Researcher: The target is a DUF4406 domain-containing protein from Agathobaculum: MKWIYICSPLRGDYEANTAAAIRYCREVAMQGDFPVAPHIYCPRFLDDTKLEERKRGMAIGAELLELCSEVHVYGDYISEGMQAEIRQAEALGIAVRYVRGGRA

The starting antibody Fv, numbered sequentially along each chain, is: VH: QVQLQQSGTELMRPGASVKISCKAFGYTFTEYIINWMKQRPGQGLDWIGYIFAEDGDSTNNRKFKGKATLTVDRSSSTAYMELSSLTSEDSAVYYCARQDLDNGAMDYWGQGTLVTVSA VL: DIVLTQSPTYLAVSLGQRATISCRASESALFNDKLNLHWYQQKPGQPPKLLIYRASTLQSGIPARFSGSGSRTDFTLTINPVETDDVATYYCQQYLKFQYTFGSGTKLEIK

Computed backbone of the complex, before any changes:
């Protein structure tokens, strides 16, 4: 069972992006792998409009990324936060895979 | 003293795009969130979205998806909002506002920018 | 989205009397034991001005005749006594996570 970090947009259209991330998680899980998606997990208990809570959520995500075998990148637009996750993965030698528009 | 200074009035044609600026003074720009609001004449306030000045991450109201694009220039302490494909429905006053780090309220507002789109 | 329903839309009050403005949220505004509901005043030709944050805390520089109260979904702004300077439109606003909304506004006039 591989741990797959889900790198996808959150901000912008939050509701649509959250729904998309959930679908990506389902796809990974149905293939027998472990989807890791801190960007839809942490907002349940952290308010990232508060700078300290945002920093804590980012730290949680960074630690979880270190435990993953692969990072899967979704979406046409790569936000600054997503770019940072991709750079972290590359620095750690974690495989980065770009996934074009999943099935609806 | 904290101040947000917005760019001046824009007279636009339908189908054009316009970019409104909001320059911050008197505080550390990168430590705050900038919100944008729309207000048509005689009407209430519509929240457009916000942007983190530190890294440019943004959240938009879904009503403005594809209409409004939020950016920042950290070196000039300036937030921007671009409105695309203008119609008469976009004629309004637009405000930027700083969001307080502790209480989440918009404690300082820009003076507003009037955008008028000719019919 | 959390819908904020303000009532009344228009309010006419005699000088020296009490004005009461209601804001009802379609969902609880409570997060981490804090009520994330704010009140703003807007005079014609001016940007909005923060009056009260977190339902009941008066912003610095705002007169004590303004007060706020409420719980979870039902919130009230009170102006007592009403003065001529209070002729304005009042908005409630919530921020819960990433979905900010304003109430439709209440316009206060002097009888």
């Amino acid at each position: 069972m591989k741990w797959i970090y889900i790198c996808s947009p959150l901000r912008g259209d939050y509701e649509a992006n959250t729904a998309a991330a959930i679908r990506y998680c389902r796809e990974v899980a149905m293939q027998g792998d472990f989807p890791v998606a801190p960007h839809i997990y942490c907002p349940r208990f952290l308010d990232d409009t508060k700078l300290e809570e945002r920093k804590r959520g980012m730290a949680i995500g960074a630690e979880l990324l270190e435990l993953c075998s692969e990072v899967h990148v979704y979406g046409d637009y790569i936000s600054e936060g997503m770019q940072a996750e991709i750079r972290q993965a590359e620095a750690l030698g974690i495989a980065v895979r770009y996934v074009r528009g999943g099935r609806a | 003293q904290v101040q947000l200074q917005q760019s001046g009035t824009e007279l636009m044609r339908p189908g054009a795009s316009v970019k409104i600026s909001c320059k911050a003074f008197g505080y550390t720009f990168t430590e705050y969130i900038i919100n944008w609001m729309k207000q048509r004449p005689g009407q209430g306030l519509d929240w457009i979205g916000y942007i983190f000045a530190e890294d440019g991450d943004s959240t938009n109201n879904r009503k403005f998806k594809g209409k409004a694009t939020l950016t920042v220039d950290r070196s000039s302490s300036t937030a921007y909002m671009e409105l695309s494909s203008l119609t008469s429905e976009d004629s309004a006053v637009y405000y930027c506002a700083r969001q307080d780090l502790d209480n989440g309220a918009m404690d300082y507002w820009g003076q507003g920018t009037l955008v008028t789109v000719s019919a | 989205d959390i819908v904020l329903t303000q009532s009344p839309t228009y309010l006419a009050v005699s000088l020296g009397q009490r004005a009461t403005i209601s804001c009802r949220a379609s969902e609880s505004a409570l997060f981490n034991d804090k009520l994330n509901l704010h009140w703003y005043q807007q005079k014609p030709g001016q940007p909005p001005k923060l009056l009260i944050y977190r339902a009941s805390t008066l912003q610095s520089g705002i007169p004590a005749r303004f007060s706020g109260s409420g719980s979870r979904t039902d919130f009230t702004l009170t102006i007592n006594p009403v003065e001529t300077d209070d002729v304005a439109t009042y908005y409630c606003q919530q921020y819960l996570k990433f979905q900010y909304t304003f109430g439709s506004g209440t316009k206060l006039e002097i009888k």

Modeller: All the structures and binding effects we discuss are computed, not measured.

Researcher: What does heavy-chain E54D do? Glu54, in CDR-H2, only grazes the target's Leu51 and Arg54.

Modeller: Predicted binding is essentially unchanged, so the starting design remains the baseline. Asp54 just brushes Leu51. Shortening a side chain that is hardly engaged probably costs little.

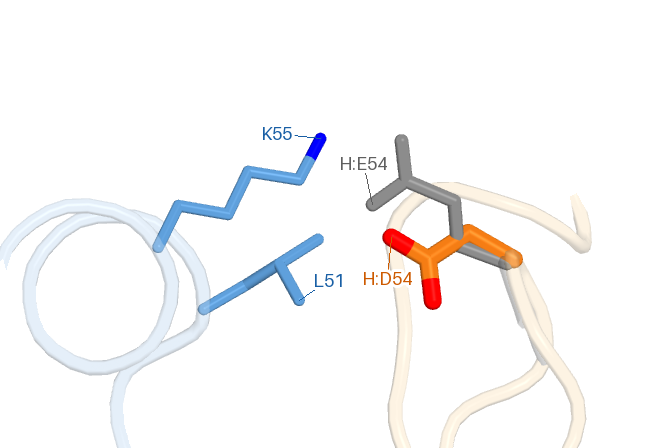
Heavy-chain E54D near target Leu51 and Lys55, with the old binder laid onto the new pose; the old side chain is gray, the new one orange and the target's residues blue. Here and below, any dashes link polar atoms that lie close in one sampled model; some don't hold up in repeat predictions, and the text doesn't count them.

Researcher: How about heavy-chain F52Y with light-chain F31V? Phe52 in CDR-H2 rests against target Arg11, Asp48 and Arg54, and Phe31 in CDR-L1 against target Phe45, Leu46 and Asp47.

Modeller: This variant is a poorer predicted binder and is dropped. It has no reliable docked arrangement, so its contacts can't be read. The added hydroxyl may crowd one site, or valine may leave the other underfilled.

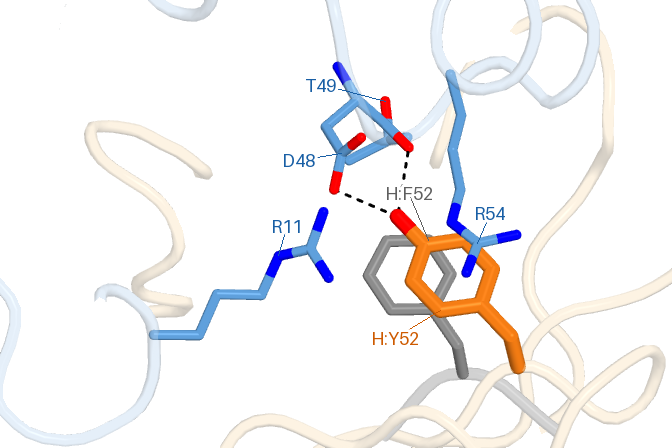
Heavy-chain F52Y with target Arg11, Asp48, Thr49 and Arg54.

Researcher: What about heavy-chain L101N and G104E, both in CDR-H3? Leu101 skims target Lys50 and Leu51, while Gly104 has no lasting contact.

Modeller: The pair is predicted to bind much more tightly and becomes the baseline. Asn101 makes a backbone hydrogen bond with Lys50, and Glu104 lies along that lysine and forms a salt bridge with it. Heavy-chain Phe52 also gains contact with target Leu51. Engaging Lys50 plausibly outweighs the repulsion between Glu104 and nearby target Asp47, though the credit can't be divided between the mutations.

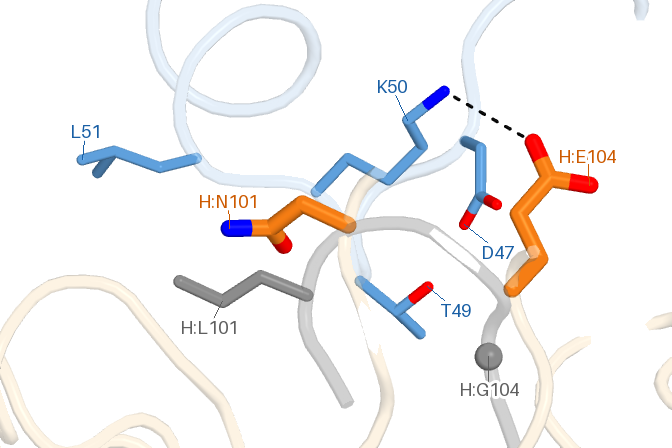
Heavy-chain L101N and G104E with target Asp47, Thr49, Lys50 and Leu51.

Researcher: And heavy-chain Y50D with light-chain F31M? Tyr50 in CDR-H2 sits against target Thr49, and Phe31 now covers the target from Arg44 to Asp47.

Modeller: Together they are computed to be strongly unfavorable, and neither is kept. No dependable pose emerges. Losing both rings probably removes packing surface, and the aspartate could bring negative charge close to target Asp48.

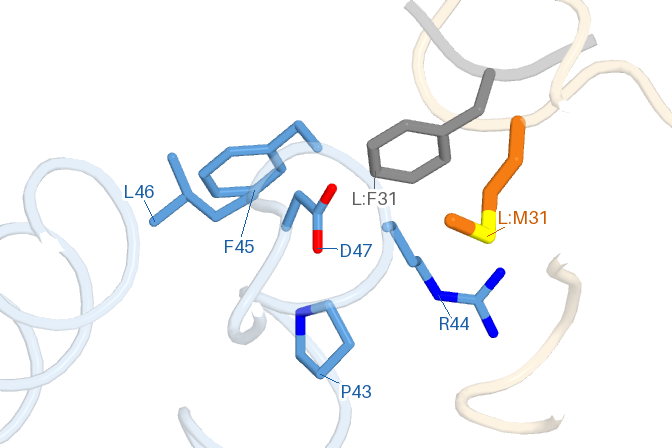
Light-chain F31M, with the variant laid onto the earlier design's pose, beside target Pro43 through Asp47.

Researcher: Suppose heavy-chain Y50R is paired with light-chain Y100N. Both tyrosines meet target Thr49, though Tyr100, in CDR-L3, does so only faintly.

Modeller: That variant is predicted to bind far more weakly, so the baseline stands. Arg50 forms a salt bridge with target Asp48 but comes near the positive target Arg11, and Asn100 makes no stable contact. Heavy-chain Glu104 trades its salt bridge to target Lys50 for a hydrogen bond to Thr49. The new ion pair apparently can't repay the lost packing and the disturbance around it.

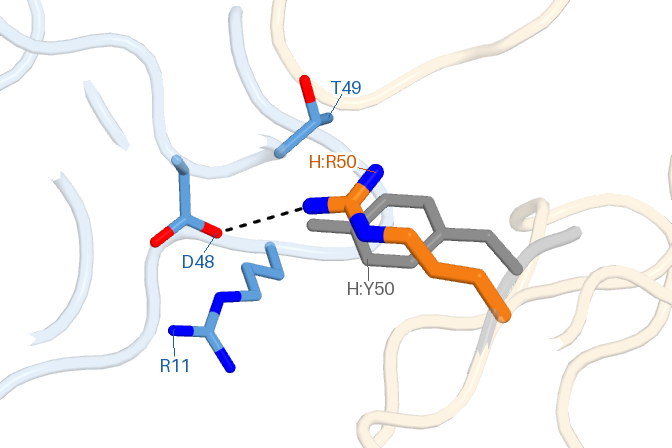
Heavy-chain Y50R with target Arg11, Asp48 and Thr49.

Researcher: What does heavy-chain Y50V do alone, replacing that same ring against target Thr49?

Modeller: It gives a poorer predicted binder and is set aside. Valine makes no lasting target contact, although heavy-chain Phe52 picks up target Arg11. This isolates position 50, and suggests that being hydrophobic is insufficient without tyrosine's reach.

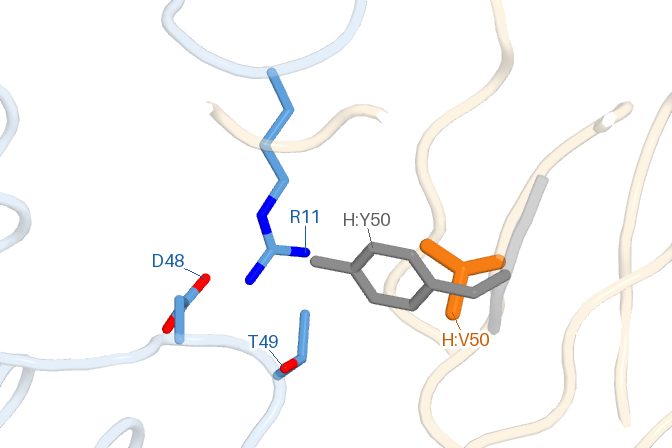
Heavy-chain Y50V with target Arg11, Asp48 and Thr49.

Researcher: In CDR-L3, light-chain Phe98 nestles among target Leu10, Arg11, Tyr14, Pro43 and Asp48. What happens with F98N?

Modeller: The mutation is computed to be unfavorable, so phenylalanine stays. Asn98 still touches Arg11 and Tyr14 but loses Leu10, Pro43 and Asp48. A small polar amide is probably a poor substitute for a ring among leucine, proline and tyrosine side chains.

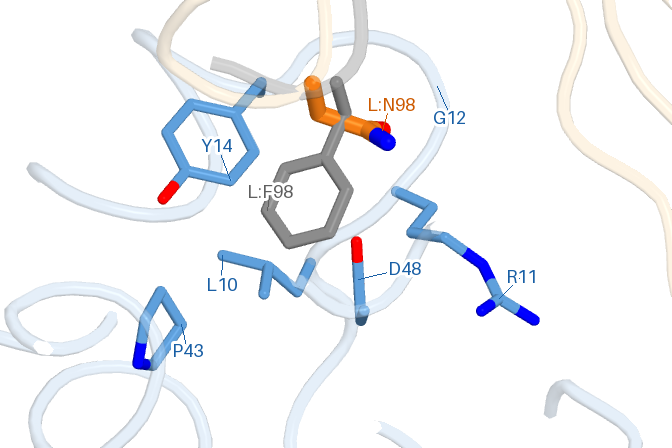
Light-chain F98N with target Leu10, Arg11, Tyr14, Pro43 and Asp48.

Researcher: Light-chain Asn36, in CDR-L1, has no consistent contact with the target. How does N36R fare?

Modeller: It is predicted to bind more tightly, and joins the baseline. Arg36 reaches target Asp47 and forms a salt bridge, so the likely benefit is length combined with a complementary charge. Elsewhere, heavy-chain Glu54 settles against target Leu51, and light-chain Lys34 is no longer close to the like-charged target Lys50.

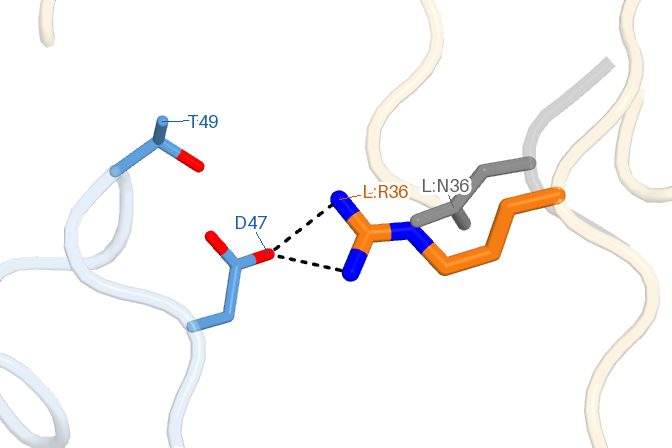
Light-chain N36R with target Asp47 and Thr49.

Researcher: What of heavy-chain T59V with light-chain Y95L? Thr59 in CDR-H2 touches and hydrogen-bonds to target Arg11, and Tyr95 in CDR-L3 leans on target Thr49.

Modeller: This is a much poorer predicted binder, and we keep neither. Valine resembles threonine in shape and still touches Arg11, but lacks the hydroxyl for the hydrogen bond. Leu95 loses Thr49, and light-chain Lys97 loses a salt bridge to target Glu15. Either mutation could account for much of the decline.

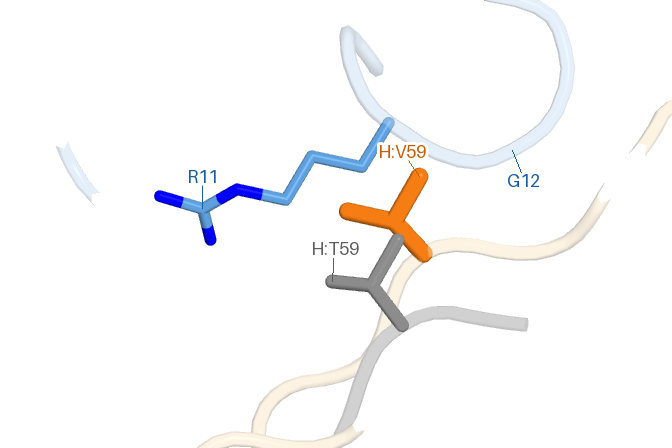
Heavy-chain T59V with target Arg11 and Gly12.

Researcher: With heavy-chain Glu54 now resting on target Leu51, what does E54D do in this baseline?

Modeller: Here it is computed to be highly unfavorable and is discarded. Asp54 leaves Leu51 for a salt bridge with target Arg54. Heavy-chain Phe52 loses target Thr49 and Lys50, and heavy-chain Asp57 stops lying against target Arg54. The shorter acid may shift how CDR-H2 sits. Since the same mutation was neutral earlier, its effect seems to depend on the surroundings.

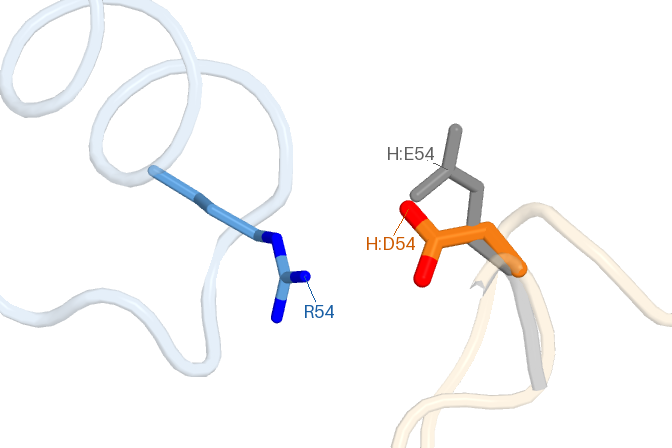
Heavy-chain E54D with target Arg54, the old binder laid onto the new pose.

Researcher: Heavy-chain Phe52 currently contacts target Thr49, Lys50, Leu51 and Arg54. What about F52H?

Modeller: Histidine makes a better predicted binder, and this variant becomes the baseline. His52 gives up Lys50 and Leu51, keeps Thr49 and Arg54, and hydrogen-bonds to the backbone of target Asp48. Heavy-chain Tyr50 gains a hydrogen bond to Asp48 too, and light-chain Tyr100 closes against Thr49. A compact ring that can also hydrogen-bond seems to suit this polar loop.

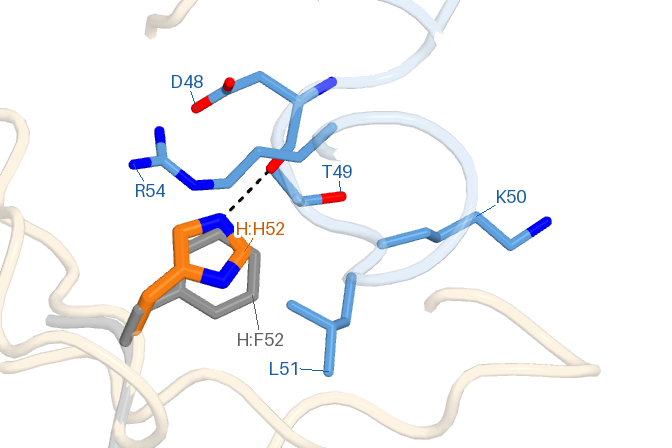
Heavy-chain F52H with target Asp48, Thr49, Lys50, Leu51 and Arg54.

Researcher: And heavy-chain S58A with N103T? Ser58 in CDR-H2 only brushes target Arg11, and Asn103 in CDR-H3 has no regular partner on the target.

Modeller: The variant is predicted to bind about as well as the baseline, which stays. Ala58 grazes Arg11 just as serine did, and Thr103 remains unengaged. Neither side chain appears to matter much to the interface.

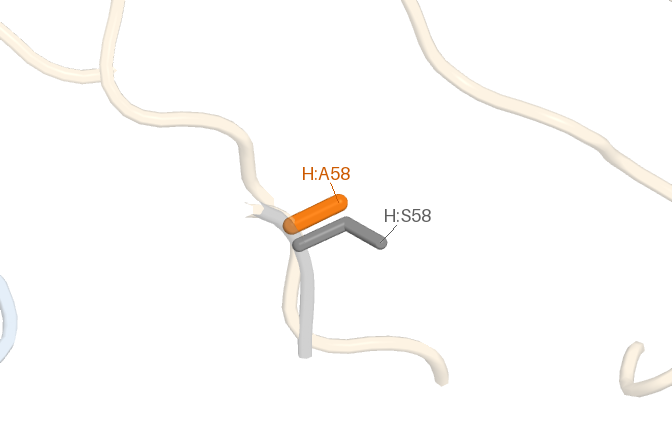
Heavy-chain S58A, with no target residue near enough to be drawn.

Researcher: What if heavy-chain T59K replaces the threonine that touches and hydrogen-bonds to target Arg11?

Modeller: Lysine is predicted to bind more weakly and isn't adopted. It still touches Arg11 and adds a salt bridge to target Asp48, but the hydrogen bond goes and its charge approaches target Arg54. Light-chain Phe98 also loses Arg11. Both valine and lysine lack threonine's hydroxyl, which may be the feature this position needs.

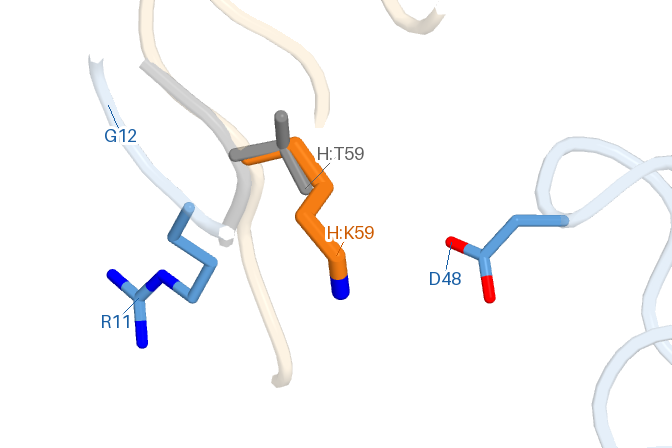
Heavy-chain T59K with target Arg11, Gly12 and Asp48.

Researcher: How does heavy-chain S58A behave alone, given the serine's faint contact with target Arg11?

Modeller: It is computed to be neutral, so the baseline holds. Alanine keeps the same glancing contact, suggesting that this hydroxyl contributes little, unlike its neighbour's.

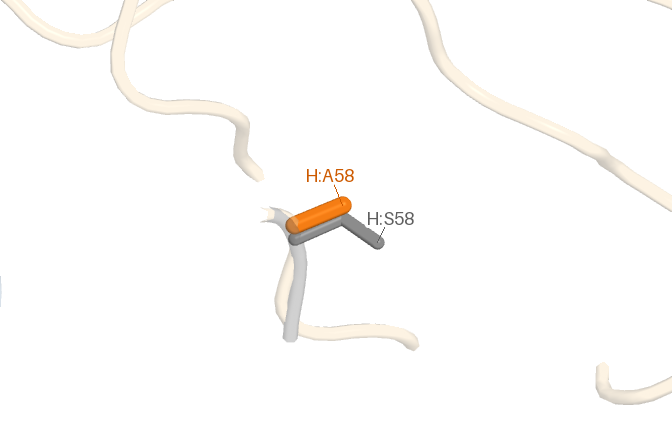
Heavy-chain S58A, without any target residue in drawing range.

Researcher: Consider heavy-chain E104Y with light-chain F31I. Glu104 lies against target Lys50 in a salt bridge, close to target Asp47, and Phe31 spans target Arg44 to Asp47.

Modeller: The result is a poorer predicted binder, which we leave behind. Tyr104 touches and hydrogen-bonds to Lys50, removing the repulsion from Asp47 but also the ion pair. Ile31 has no persistent target contact. Every variant replacing Phe31 is predicted to bind more weakly, hinting that its broad ring matters, but each carries another mutation as well.

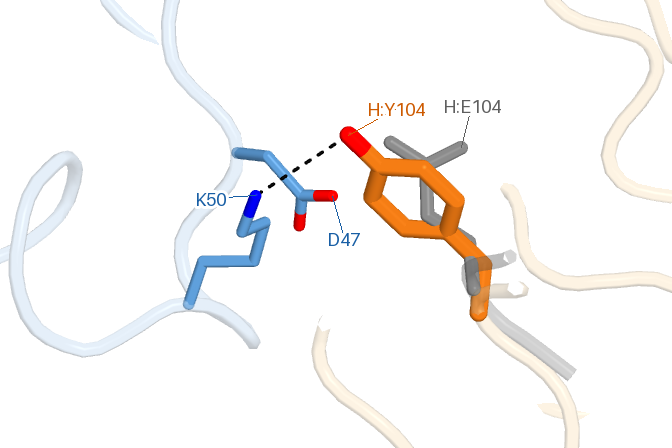
Heavy-chain E104Y with target Asp47 and Lys50.

Researcher: Light-chain Tyr100 now sits against target Thr49. What does Y100F do?

Modeller: Predicted binding hardly moves, and tyrosine is retained. Phe100 keeps the contact with Thr49, so the ring probably does the work and the hydroxyl is dispensable.

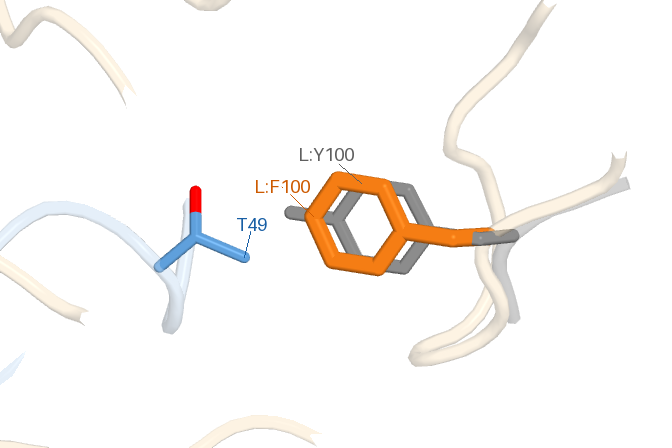
Light-chain Y100F with target Thr49.

Researcher: What about heavy-chain E54D together with S58A? In this baseline Glu54 touches target Leu51 and forms a salt bridge with target Lys55, while Ser58 skims target Arg11.

Modeller: The pair is computed to make little difference and isn't carried forward. Asp54 preserves both the Leu51 contact and the Lys55 salt bridge, and Ala58 still grazes Arg11. Aspartate thus seems tolerated when it stays near Leu51. The contacts don't explain why it stays here but moved away before.

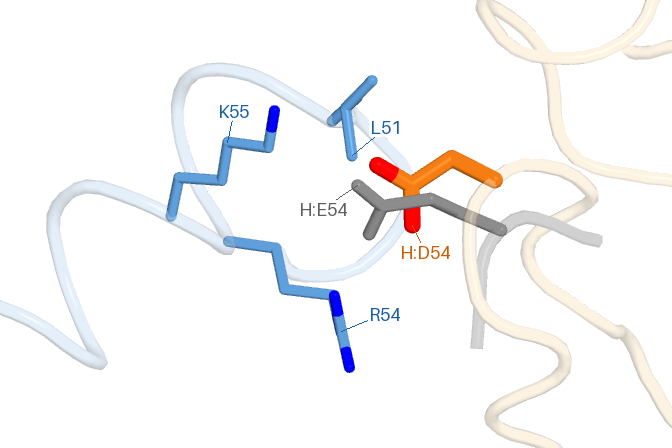
Heavy-chain E54D with target Leu51, Arg54 and Lys55.

Researcher: And heavy-chain S58A with light-chain L96K? Ser58 has that marginal contact with target Arg11, and Leu96 in CDR-L3 has no stable target contact.

Modeller: This variant is an equally good predicted binder, near enough, so the baseline is unchanged. Ala58 still brushes Arg11, and Lys96 finds no partner, which probably explains why the added charge has so little effect.

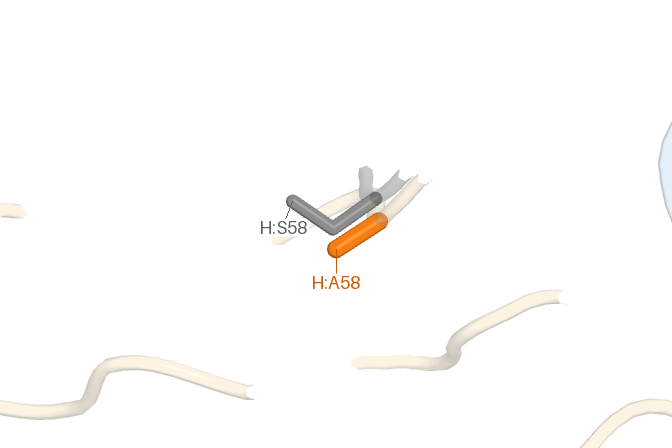
Heavy-chain S58A, with no target residue close enough to show.

Researcher: Which design comes out best overall?

Modeller: The one with heavy-chain F52H, L101N and G104E and light-chain N36R. It is predicted to bind much more tightly than the starting design, with a confidently modelled interface.

Its sequence is: VH: QVQLQQSGTELMRPGASVKISCKAFGYTFTEYIINWMKQRPGQGLDWIGYIHAEDGDSTNNRKFKGKATLTVDRSSSTAYMELSSLTSEDSAVYYCARQDNDNEAMDYWGQGTLVTVSA VL: DIVLTQSPTYLAVSLGQRATISCRASESALFNDKLRLHWYQQKPGQPPKLLIYRASTLQSGIPARFSGSGSRTDFTLTINPVETDDVATYYCQQYLKFQYTFGSGTKLEIK

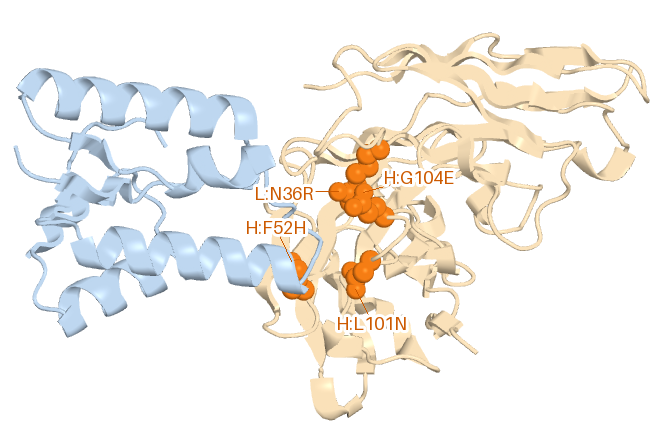
The whole final complex, with the target pale blue, the binder pale orange and the side chains that differ from the start as orange spheres.

Researcher: So what does this target want from a binder?

Modeller: The predictions favor a close fit around the target's loop from Leu46 to Lys50. Target Thr49 is surrounded by heavy-chain Ile33, Tyr50 and His52 and light-chain Tyr95 and Tyr100, with hydrogen bonds from heavy-chain Gln99 and light-chain Arg36. Heavy-chain positions 50 and 52 suit rings that can also hydrogen-bond to target Asp48, while light-chain position 100 accepts tyrosine or phenylalanine. An aromatic is favored at light-chain 98, beside target Leu10, Tyr14 and Pro43, and probably at light-chain 31, across target Arg44 to Asp47.

Around that core, the predictions favor matched charges: light-chain Arg36 for target Asp47, and heavy-chain Glu104, accompanied by Asn101, for target Lys50. Heavy-chain Asp55 and Asp57 pair with target Arg54, and Asp57 also with target Arg11, though neither aspartate is varied here. Heavy-chain Thr59 adds a small hydrogen-bonding side chain for Arg11.

The predictions disfavor swapping the contacting rings for non-aromatic side chains, or placing positive charge at heavy-chain 50 or 59, near the target's arginines, even when it gains a salt bridge. Shortening heavy-chain Glu54 is neutral at best, and the mutations at heavy-chain 58 and 103 and light-chain 96 bring no computed benefit.